# Reading a nanobody interface with 3-hydroxyacyl-ACP dehydratase

The target, a 3-hydroxyacyl-ACP dehydratase from Bacteroidota: MLLNDLYTIDKIIPRDTGNTILVEIRLNPDHDIFKGHFPGDPVLPGVCIIQILKEIVSRQMRMDLLIDKIISARFLSIIDPGADTVINFDLELESGTKDTHILCNASIYSGTKVFCRYKGTFKLLQK

The starting nanobody: DVQLVESGGGLVQAGGSLRVSCAASGRTSSLKTSGWFRQAPGKEREFVAAIQLVNGVTYYADSVKGRFTISRDSAKNTVYLQMNSLKPEDTAVYYCAAARKWLFNLRALGKNADYWGQGTQVTVSS

Folding the sequences together gives this model.
Amino acid sequence: MLLNDLYTIDKIIPRDTGNTILVEIRLNPDHDIFKGHFPGDPVLPGVCIIQILKEIVSRQMRMDLLIDKIISARFLSIIDPGADTVINFDLELESGTKDTHILCNASIYSGTKVFCRYKGTFKLLQK
Amino acid sequence: DVQLVESGGGLVQAGGSLRVSCAASGRTSSLKTSGWFRQAPGKEREFVAAIQLVNGVTYYADSVKGRFTISRDSAKNTVYLQMNSLKPEDTAVYYCAAARKWLFNLRALGKNADYWGQGTQVTVSS
Repeated sequence: MLLNDLYTIDKIIPRDTGNTILVEIRLNPDHDIFKGHFPGDPVLPGVCIIQILKEIVSRQMRMDLLIDKIISARFLSIIDPGADTVINFDLELESGTKDTHILCNASIYSGTKVFCRYKGTFKLLQK
Repeated sequence: DVQLVESGGGLVQAGGSLRVSCAASGRTSSLKTSGWFRQAPGKEREFVAAIQLVNGVTYYADSVKGRFTISRDSAKNTVYLQMNSLKPEDTAVYYCAAARKWLFNLRALGKNADYWGQGTQVTVSS
């Protein structure tokens, strides 16, 4: 779990459409992952973006999740944790093809700089 | 498609209790959120309570909080509204609503409902 280690959640803004939510996170630029990825040139790994997204969705749904399918993950700009410390996860949940699945569309950005556009499914785990 | 049918309305004395039910039929597995609204004569329809069908999280209007309980029976595809300590101001037609969407904000059910029942009358006498 990366929450409260690699990042913290600053704001959670549900929208009137009901199935969309904006979550603002703050990265920890001093996290050890950035020493290895990459020395002298810290970059948030794409796999961490997907893990953070799963943790956000899991927390908001109050359900455990597995990544089922990544339909599309477009990494449009690198995330420098020192320059891009505050990041928005703007996401929309739809029903999946199965009742045990949820479809997630997300945009990950700061201001006008878009880092990632994501579409994928999660499997809902019963507790 | 989905149909919602309310039942259990009637006449009850102030201070009494009543349970209304919303039975869903059809493609009910698509439903993610369900809830209750009410409309008194000459007034706008207002939110009463909602429940996330997947995880059981609930939300209540301030006017009914502590007196009303929304619950579900997944095996029967039915959502209940237990109404206790009823007041004459609770008199209304009670409508069931349901949405196929997961709602992060349950108070938004009215704007996002895909299905509505025809309503059941609840009358609370003094």

The site spans the target's Thr17 to Ile21, a helix end and loop at Gln60 to Met63, and a strand and loop from Leu91 to Asp99. The binder approaches it with all three CDR loops. Numbering is sequential along each chain, without an antibody scheme. All structures and binding effects described here are computed predictions, not measurements.

## 1. Position 102

Q: What does changing binder tryptophan 102 to aspartate do?

A: It is expected to reduce affinity sharply. This CDR3 tryptophan rests against target Met61, whereas the mutant cannot be placed reliably. A small, charged side chain probably makes a poor partner for nonpolar methionine.

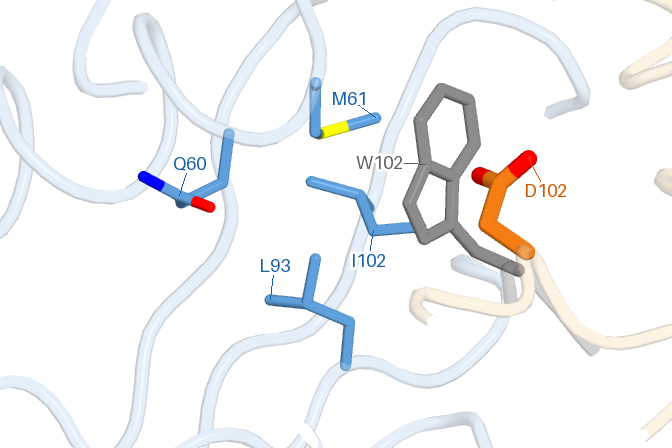
Tryptophan 102 to aspartate, overlaid on the earlier pose near Gln60, Met61, Leu93 and Ile102, with the old side chain gray, the new one orange and target residues blue. Each close-up shows one of several predicted models, with close polar atoms joined by dashes; some don't hold up in repeat predictions, and the text doesn't count them.

## 2. Position 52

Q: What follows from changing binder glutamine 52 to tyrosine?

A: A large gain in affinity is expected. In CDR2, glutamine has no lasting contact, while tyrosine lies against target Met61 and Met63, plausibly because aromatic rings pair well with methionine. The pose also shifts: binder Lys32 gains a salt bridge to target Asp99, and binder Ser29 and Asn55 lose hydrogen bonds. This mutant becomes the current lead.

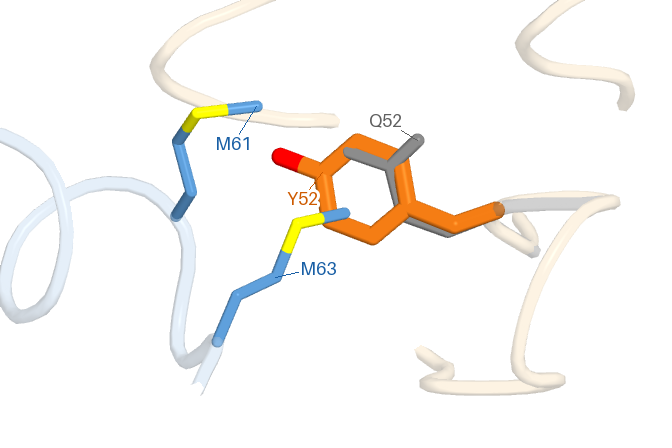
Glutamine 52 to tyrosine beside target Met61 and Met63, with the old binder overlaid on the new pose.

## 3. Positions 33 and 58

Q: How does the binder fare with threonine 33 to valine and threonine 58 to alanine?

A: The pair is expected to enhance affinity, and both are kept. Position 33, in CDR1, makes no consistent contact either way. In CDR2, Thr58 only grazes target Arg62, whereas Ala58 hydrogen-bonds to it through the binder's backbone. That bond may help, but neither substitution is tested alone.

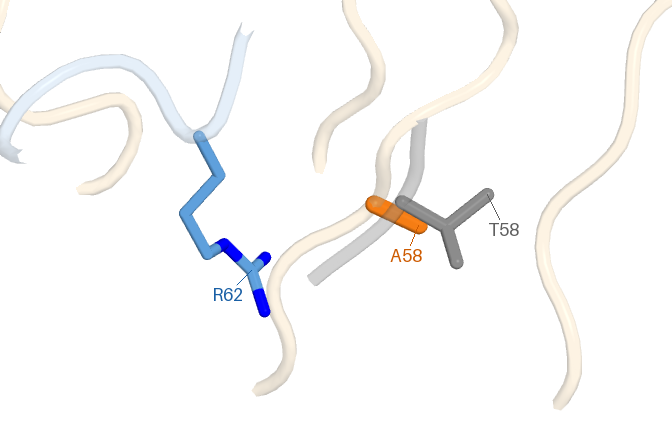
Threonine 58 to alanine near target Arg62.

## 4. Positions 103 and 105

Q: What about binder leucine 103 to isoleucine with asparagine 105 to glycine?

A: Together they are expected to reduce affinity greatly, so the current lead stands. Ile103 still meets target Gly18, and position 105 remains marginal. However, binder Arg100 and Trp102 lose hydrogen bonds to target Ser95 and His101. Isoleucine's branching or glycine's flexibility may unsettle CDR3.

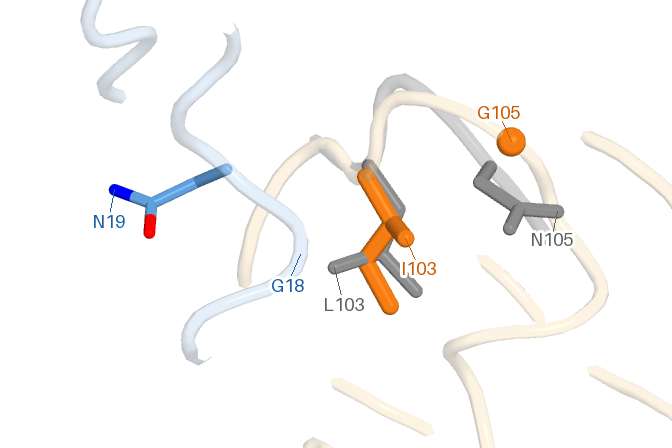
Leucine 103 to isoleucine and asparagine 105 to glycine near target Gly18 and Asn19.

## 5. Position 104

Q: What happens when binder phenylalanine 104 becomes tryptophan?

A: This is expected to reduce affinity and is dropped. Phe104, in CDR3, forms a backbone hydrogen bond with target Gly18 and nestles among target Asn19, Thr20, Ile21, Val57, Gln60, Leu91 and Leu93. Tryptophan keeps all of these, reaches target Met61 and hydrogen-bonds to the backbone of Asn19. Yet binder Trp102 loses target Met63, so the larger ring may fit at its neighbor's expense.

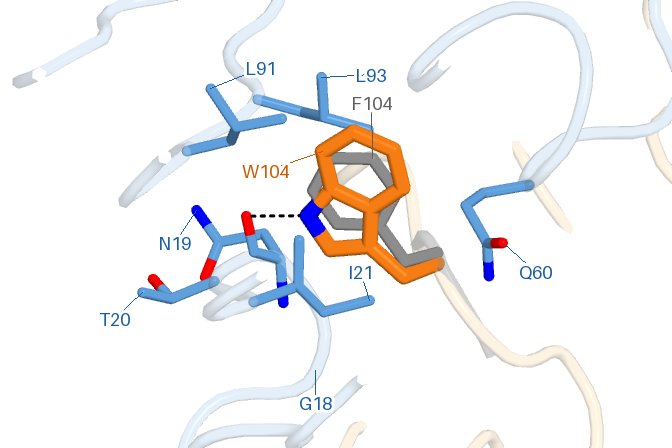
Phenylalanine 104 to tryptophan among target Gly18, Asn19, Ile21, Gln60, Leu91 and Leu93.

## 6. Positions 52 and 55

Q: What is the effect of binder tyrosine 52 to phenylalanine plus asparagine 55 to aspartate?

A: Expected affinity falls steeply, and neither is retained. Asp55 trades contact with target Leu124 for a salt bridge to target Arg62. Phe52 also sits against Arg62, leaving target Met61 and Met63, and several CDR3 contacts disappear. The salt bridge apparently cannot offset these losses, though the two substitutions cannot be judged separately.

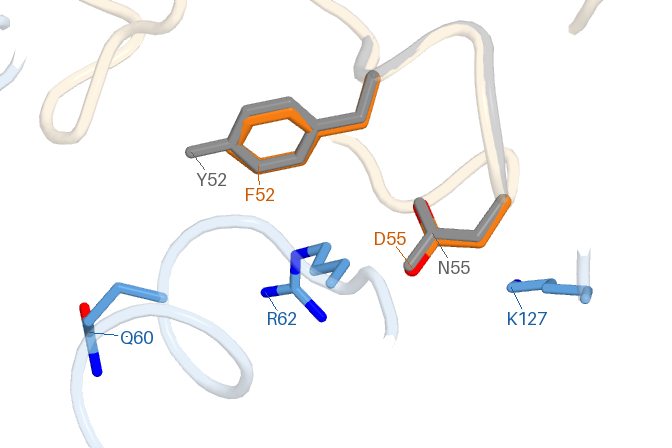
Tyrosine 52 to phenylalanine and asparagine 55 to aspartate near target Gln60, Arg62 and Lys127, with the old binder overlaid on the new pose.

## 7. Position 104

Q: How does binder phenylalanine 104 to tyrosine compare?

A: It is expected to reduce affinity markedly, leaving the current lead in place. Tyrosine retains the ring's contacts and adds target Met61, so the contacts explain little. Its hydroxyl may be costly to bury near target Ile21, Leu91 and Leu93 without a hydrogen-bond partner.

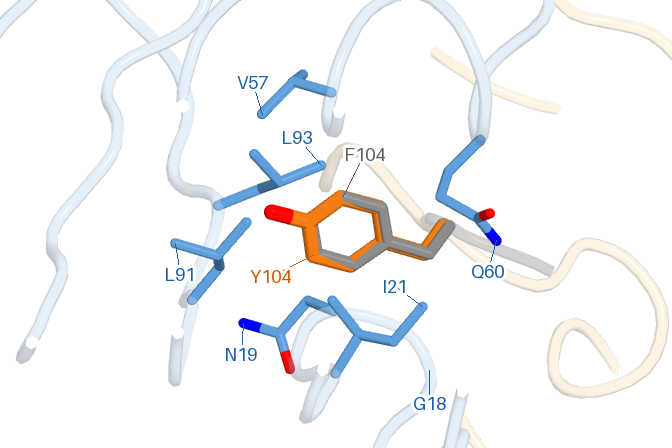
Phenylalanine 104 to tyrosine among target Gly18, Ile21, Val57, Gln60, Leu91 and Leu93.

## 8. Position 29

Q: What comes of changing binder serine 29 to leucine?

A: Affinity is expected to stay about the same, so serine remains. It has no persistent contact in the current lead, and leucine merely brushes target Asp99. This CDR1 position seems peripheral.

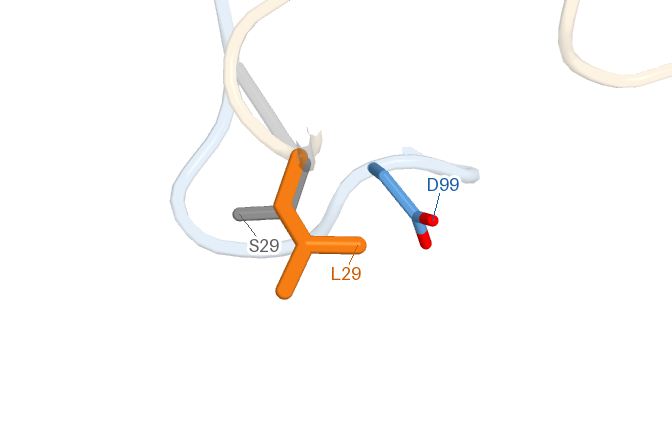
Serine 29 to leucine near target Asp99.

## 9. Position 104

Q: What if binder phenylalanine 104 changes to aspartate?

A: A severe reduction in affinity is expected, and the mutant is discarded. No dependable binding arrangement emerges. Aspartate would remove the ring and bring a charge to a largely nonpolar pocket, where shedding water is probably too costly.

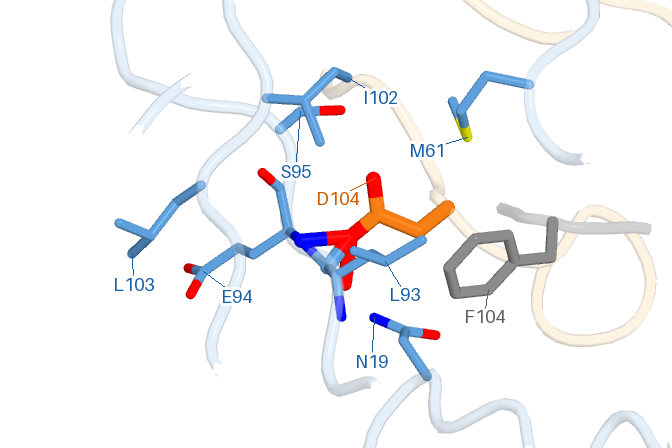
Phenylalanine 104 to aspartate, shown with target Asn19, Met61, Leu93, Glu94 and Ile102.

## 10. Position 100

Q: What does binder arginine 100 to glutamate do?

A: It is expected to leave affinity essentially unchanged and is not adopted. This CDR3 arginine hydrogen-bonds through its backbone to target Ser95, which glutamate only skims. Binder Trp102 also loses its bond to target His101. Neither these bonds nor the positive charge appears essential.

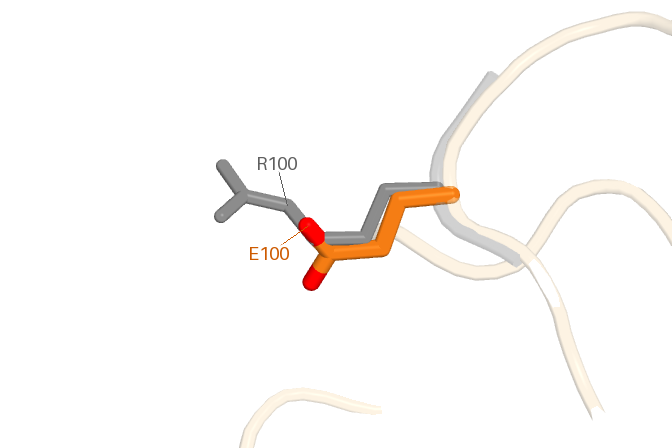
Arginine 100 to glutamate, with no target residue near enough to draw.

## 11. Positions 29 and 104

Q: How do binder serine 29 to glycine and phenylalanine 104 to tyrosine work together?

A: They are expected to reduce affinity by a wide margin and are set aside. Gly29 hardly reaches target Asp99, while Tyr104 gains target Met61 but loses target Val57 and Leu91. Tyrosine alone already brings a large predicted loss, making it the likelier cause.

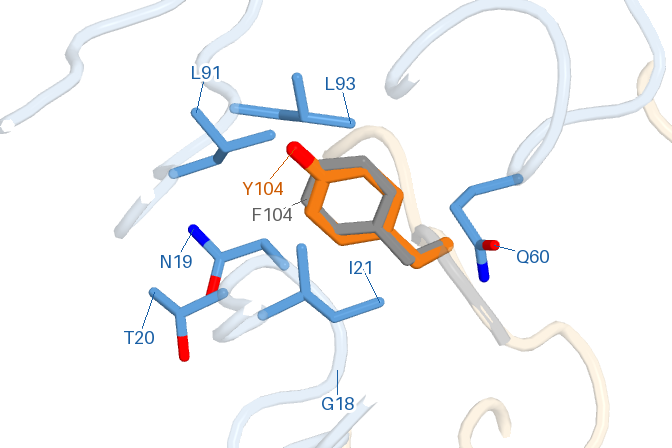
Phenylalanine 104 to tyrosine near target Gly18, Asn19, Ile21, Gln60, Leu91 and Leu93.

## 12. Positions 52 and 57

Q: What results from binder tyrosine 52 to leucine with valine 57 to asparagine?

A: The combination is expected to reduce affinity, so the current lead holds. Leucine still touches target Met61 and Met63. In CDR2, Asn57 keeps valine's contact with target Arg62 and adds hydrogen bonds to the backbones of Met61 and Arg62. Meanwhile, binder Val54 leaves target Thr100 and Leu124 for Met63. These mixed changes do not single out a cause.

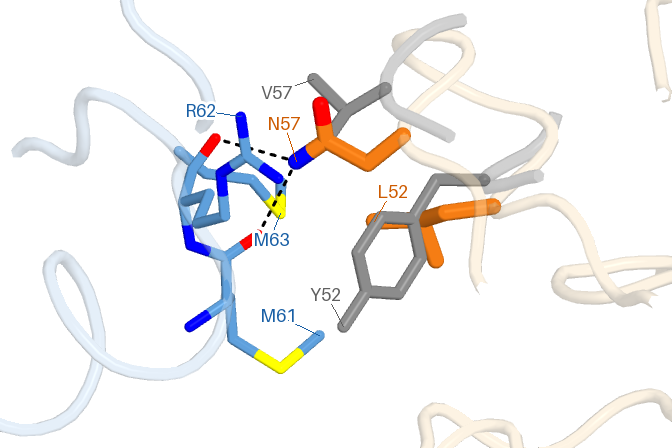
Tyrosine 52 to leucine and valine 57 to asparagine beside target Met61, Arg62 and Met63.

## 13. Position 52

Q: What happens with binder tyrosine 52 to arginine?

A: This substitution is expected to enhance affinity and gives the new current lead. Arginine keeps contact with target Met61 and Met63 and adds a hydrogen bond to the Met61 backbone. Binder Asn55 also bonds to the backbone of target Arg62. A long hydrocarbon stem with a hydrogen-donating tip plausibly suits both the methionines and the exposed backbone at this helix end.

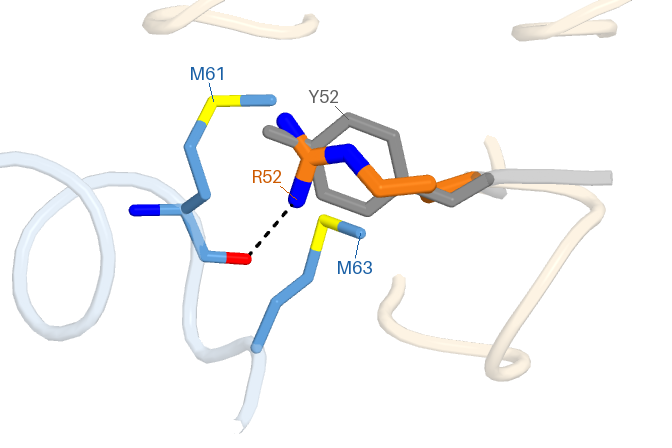
Tyrosine 52 to arginine beside target Met61 and Met63.

## 14. Position 29

Q: With Arg52 in place, what does binder serine 29 to leucine do?

A: Little change in affinity is expected, and serine stays. In this lead it hydrogen-bonds to target Asp99, which leucine can only graze. The bond seems to be worth little, perhaps because water competes for it.

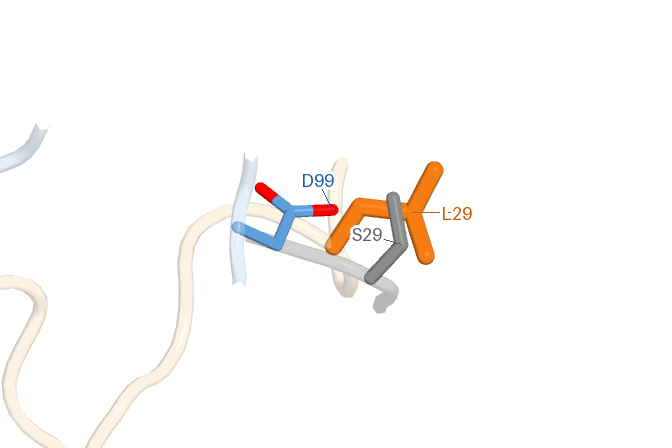
Serine 29 to leucine beside target Asp99.

## 15. Position 29

Q: And binder serine 29 to histidine?

A: Expected affinity is roughly level, so the current lead is unchanged. Histidine gives up the hydrogen bond to target Asp99 for a glancing contact. Binder Val54 and Trp102 lose contact with target Met63 and Thr100, respectively, at no evident cost.

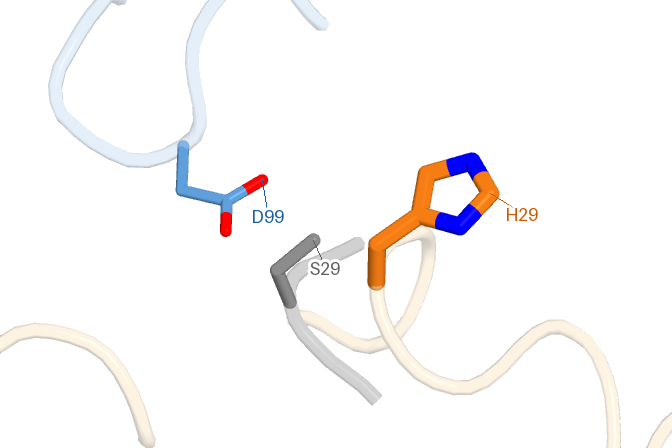
Serine 29 to histidine near target Asp99.

## 16. Position 104

Q: What follows from binder phenylalanine 104 to histidine?

A: Histidine is expected to reduce affinity drastically and is not kept. The backbone bond to target Gly18 survives, but of the ring's other target neighbors only Ile21 remains. Binder Trp102 also loses target Leu93. The smaller, more polar ring probably fills the pocket poorly.

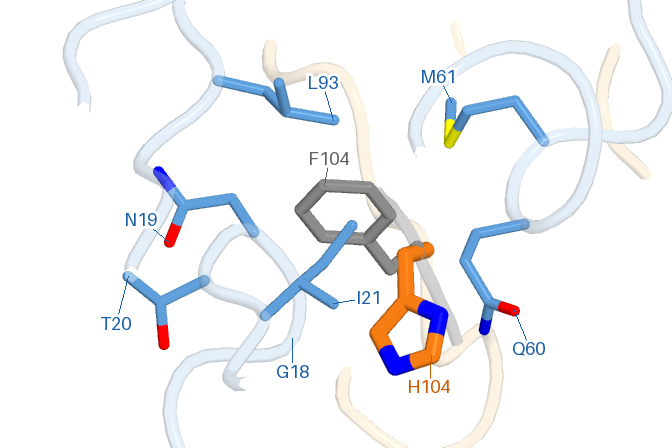
Phenylalanine 104 to histidine among target Gly18, Ile21, Gln60, Met61 and Leu93.

## 17. Positions 29 and 105

Q: What is the effect of binder serine 29 to aspartate with asparagine 105 to histidine?

A: The two are expected to enhance affinity and are carried forward. Position 29 loses its bond to target Asp99, position 105 loses its faint contact with target Gly18, and neither holds a lasting new one. Elsewhere, binder Lys101 regains target Asn19, while binder Trp102 and Asn112 gain hydrogen bonds to the backbones of target Glu94 and Asp16. Other contacts lapse. The benefit may come indirectly from CDR3 resettling, and neither substitution can be credited alone.

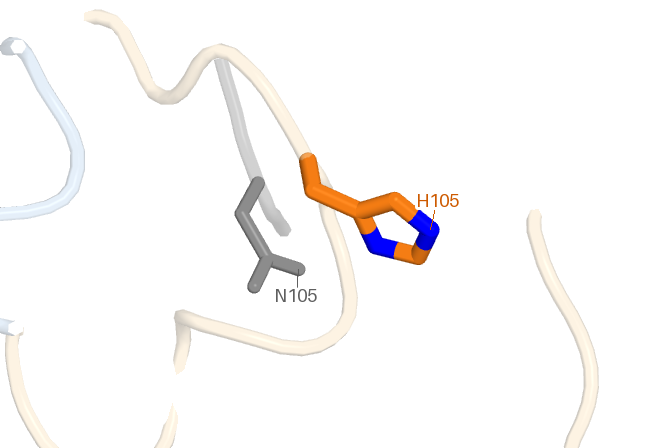
Asparagine 105 to histidine, with no target residue close enough to show.

## What this target wants from a binder

The best design overall carries Asp29, Val33, Arg52, Ala58 and His105. It has a confidently modelled interface and is expected to bind far more strongly than the starting nanobody.

Its sequence: DVQLVESGGGLVQAGGSLRVSCAASGRTDSLKVSGWFRQAPGKEREFVAAIRLVNGVAYYADSVKGRFTISRDSAKNTVYLQMNSLKPEDTAVYYCAAARKWLFHLRALGKNADYWGQGTQVTVSS

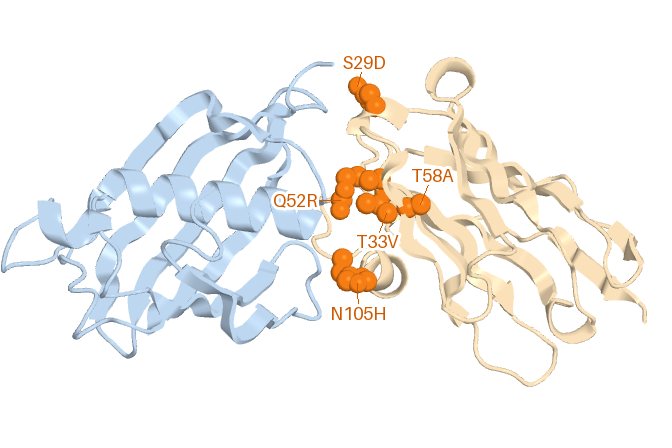
The whole final complex, with the target pale blue, the binder pale orange and side chains that differ from the start as orange spheres.

The predictions favor two aromatic anchors in CDR3. Binder position 104 suits phenylalanine, a nonpolar ring set among target Ile21, Leu91 and Leu93, with its backbone bonded to target Gly18. Binder Trp102 covers target Met61, Met63, Leu93 and Ile102, although aspartate is the only alternative tried there. Binder Lys111 and Asn112 add polar links to target Asp16.

In CDR2, the predictions favor arginine at 52, followed by tyrosine, both able to reach the target's two methionines. Binder Asn55, Val57 and Ala58 engage target Arg62. Binder position 29 tolerates varied side chains, and position 100 tolerates a charge reversal.

The predictions argue against aspartate at either anchor, against larger or more polar rings at 104, and against the pairs Ile103 with Gly105, Phe52 with Asp55, and Leu52 with Asn57. An extra hydrogen bond or salt bridge does not by itself promise higher predicted affinity.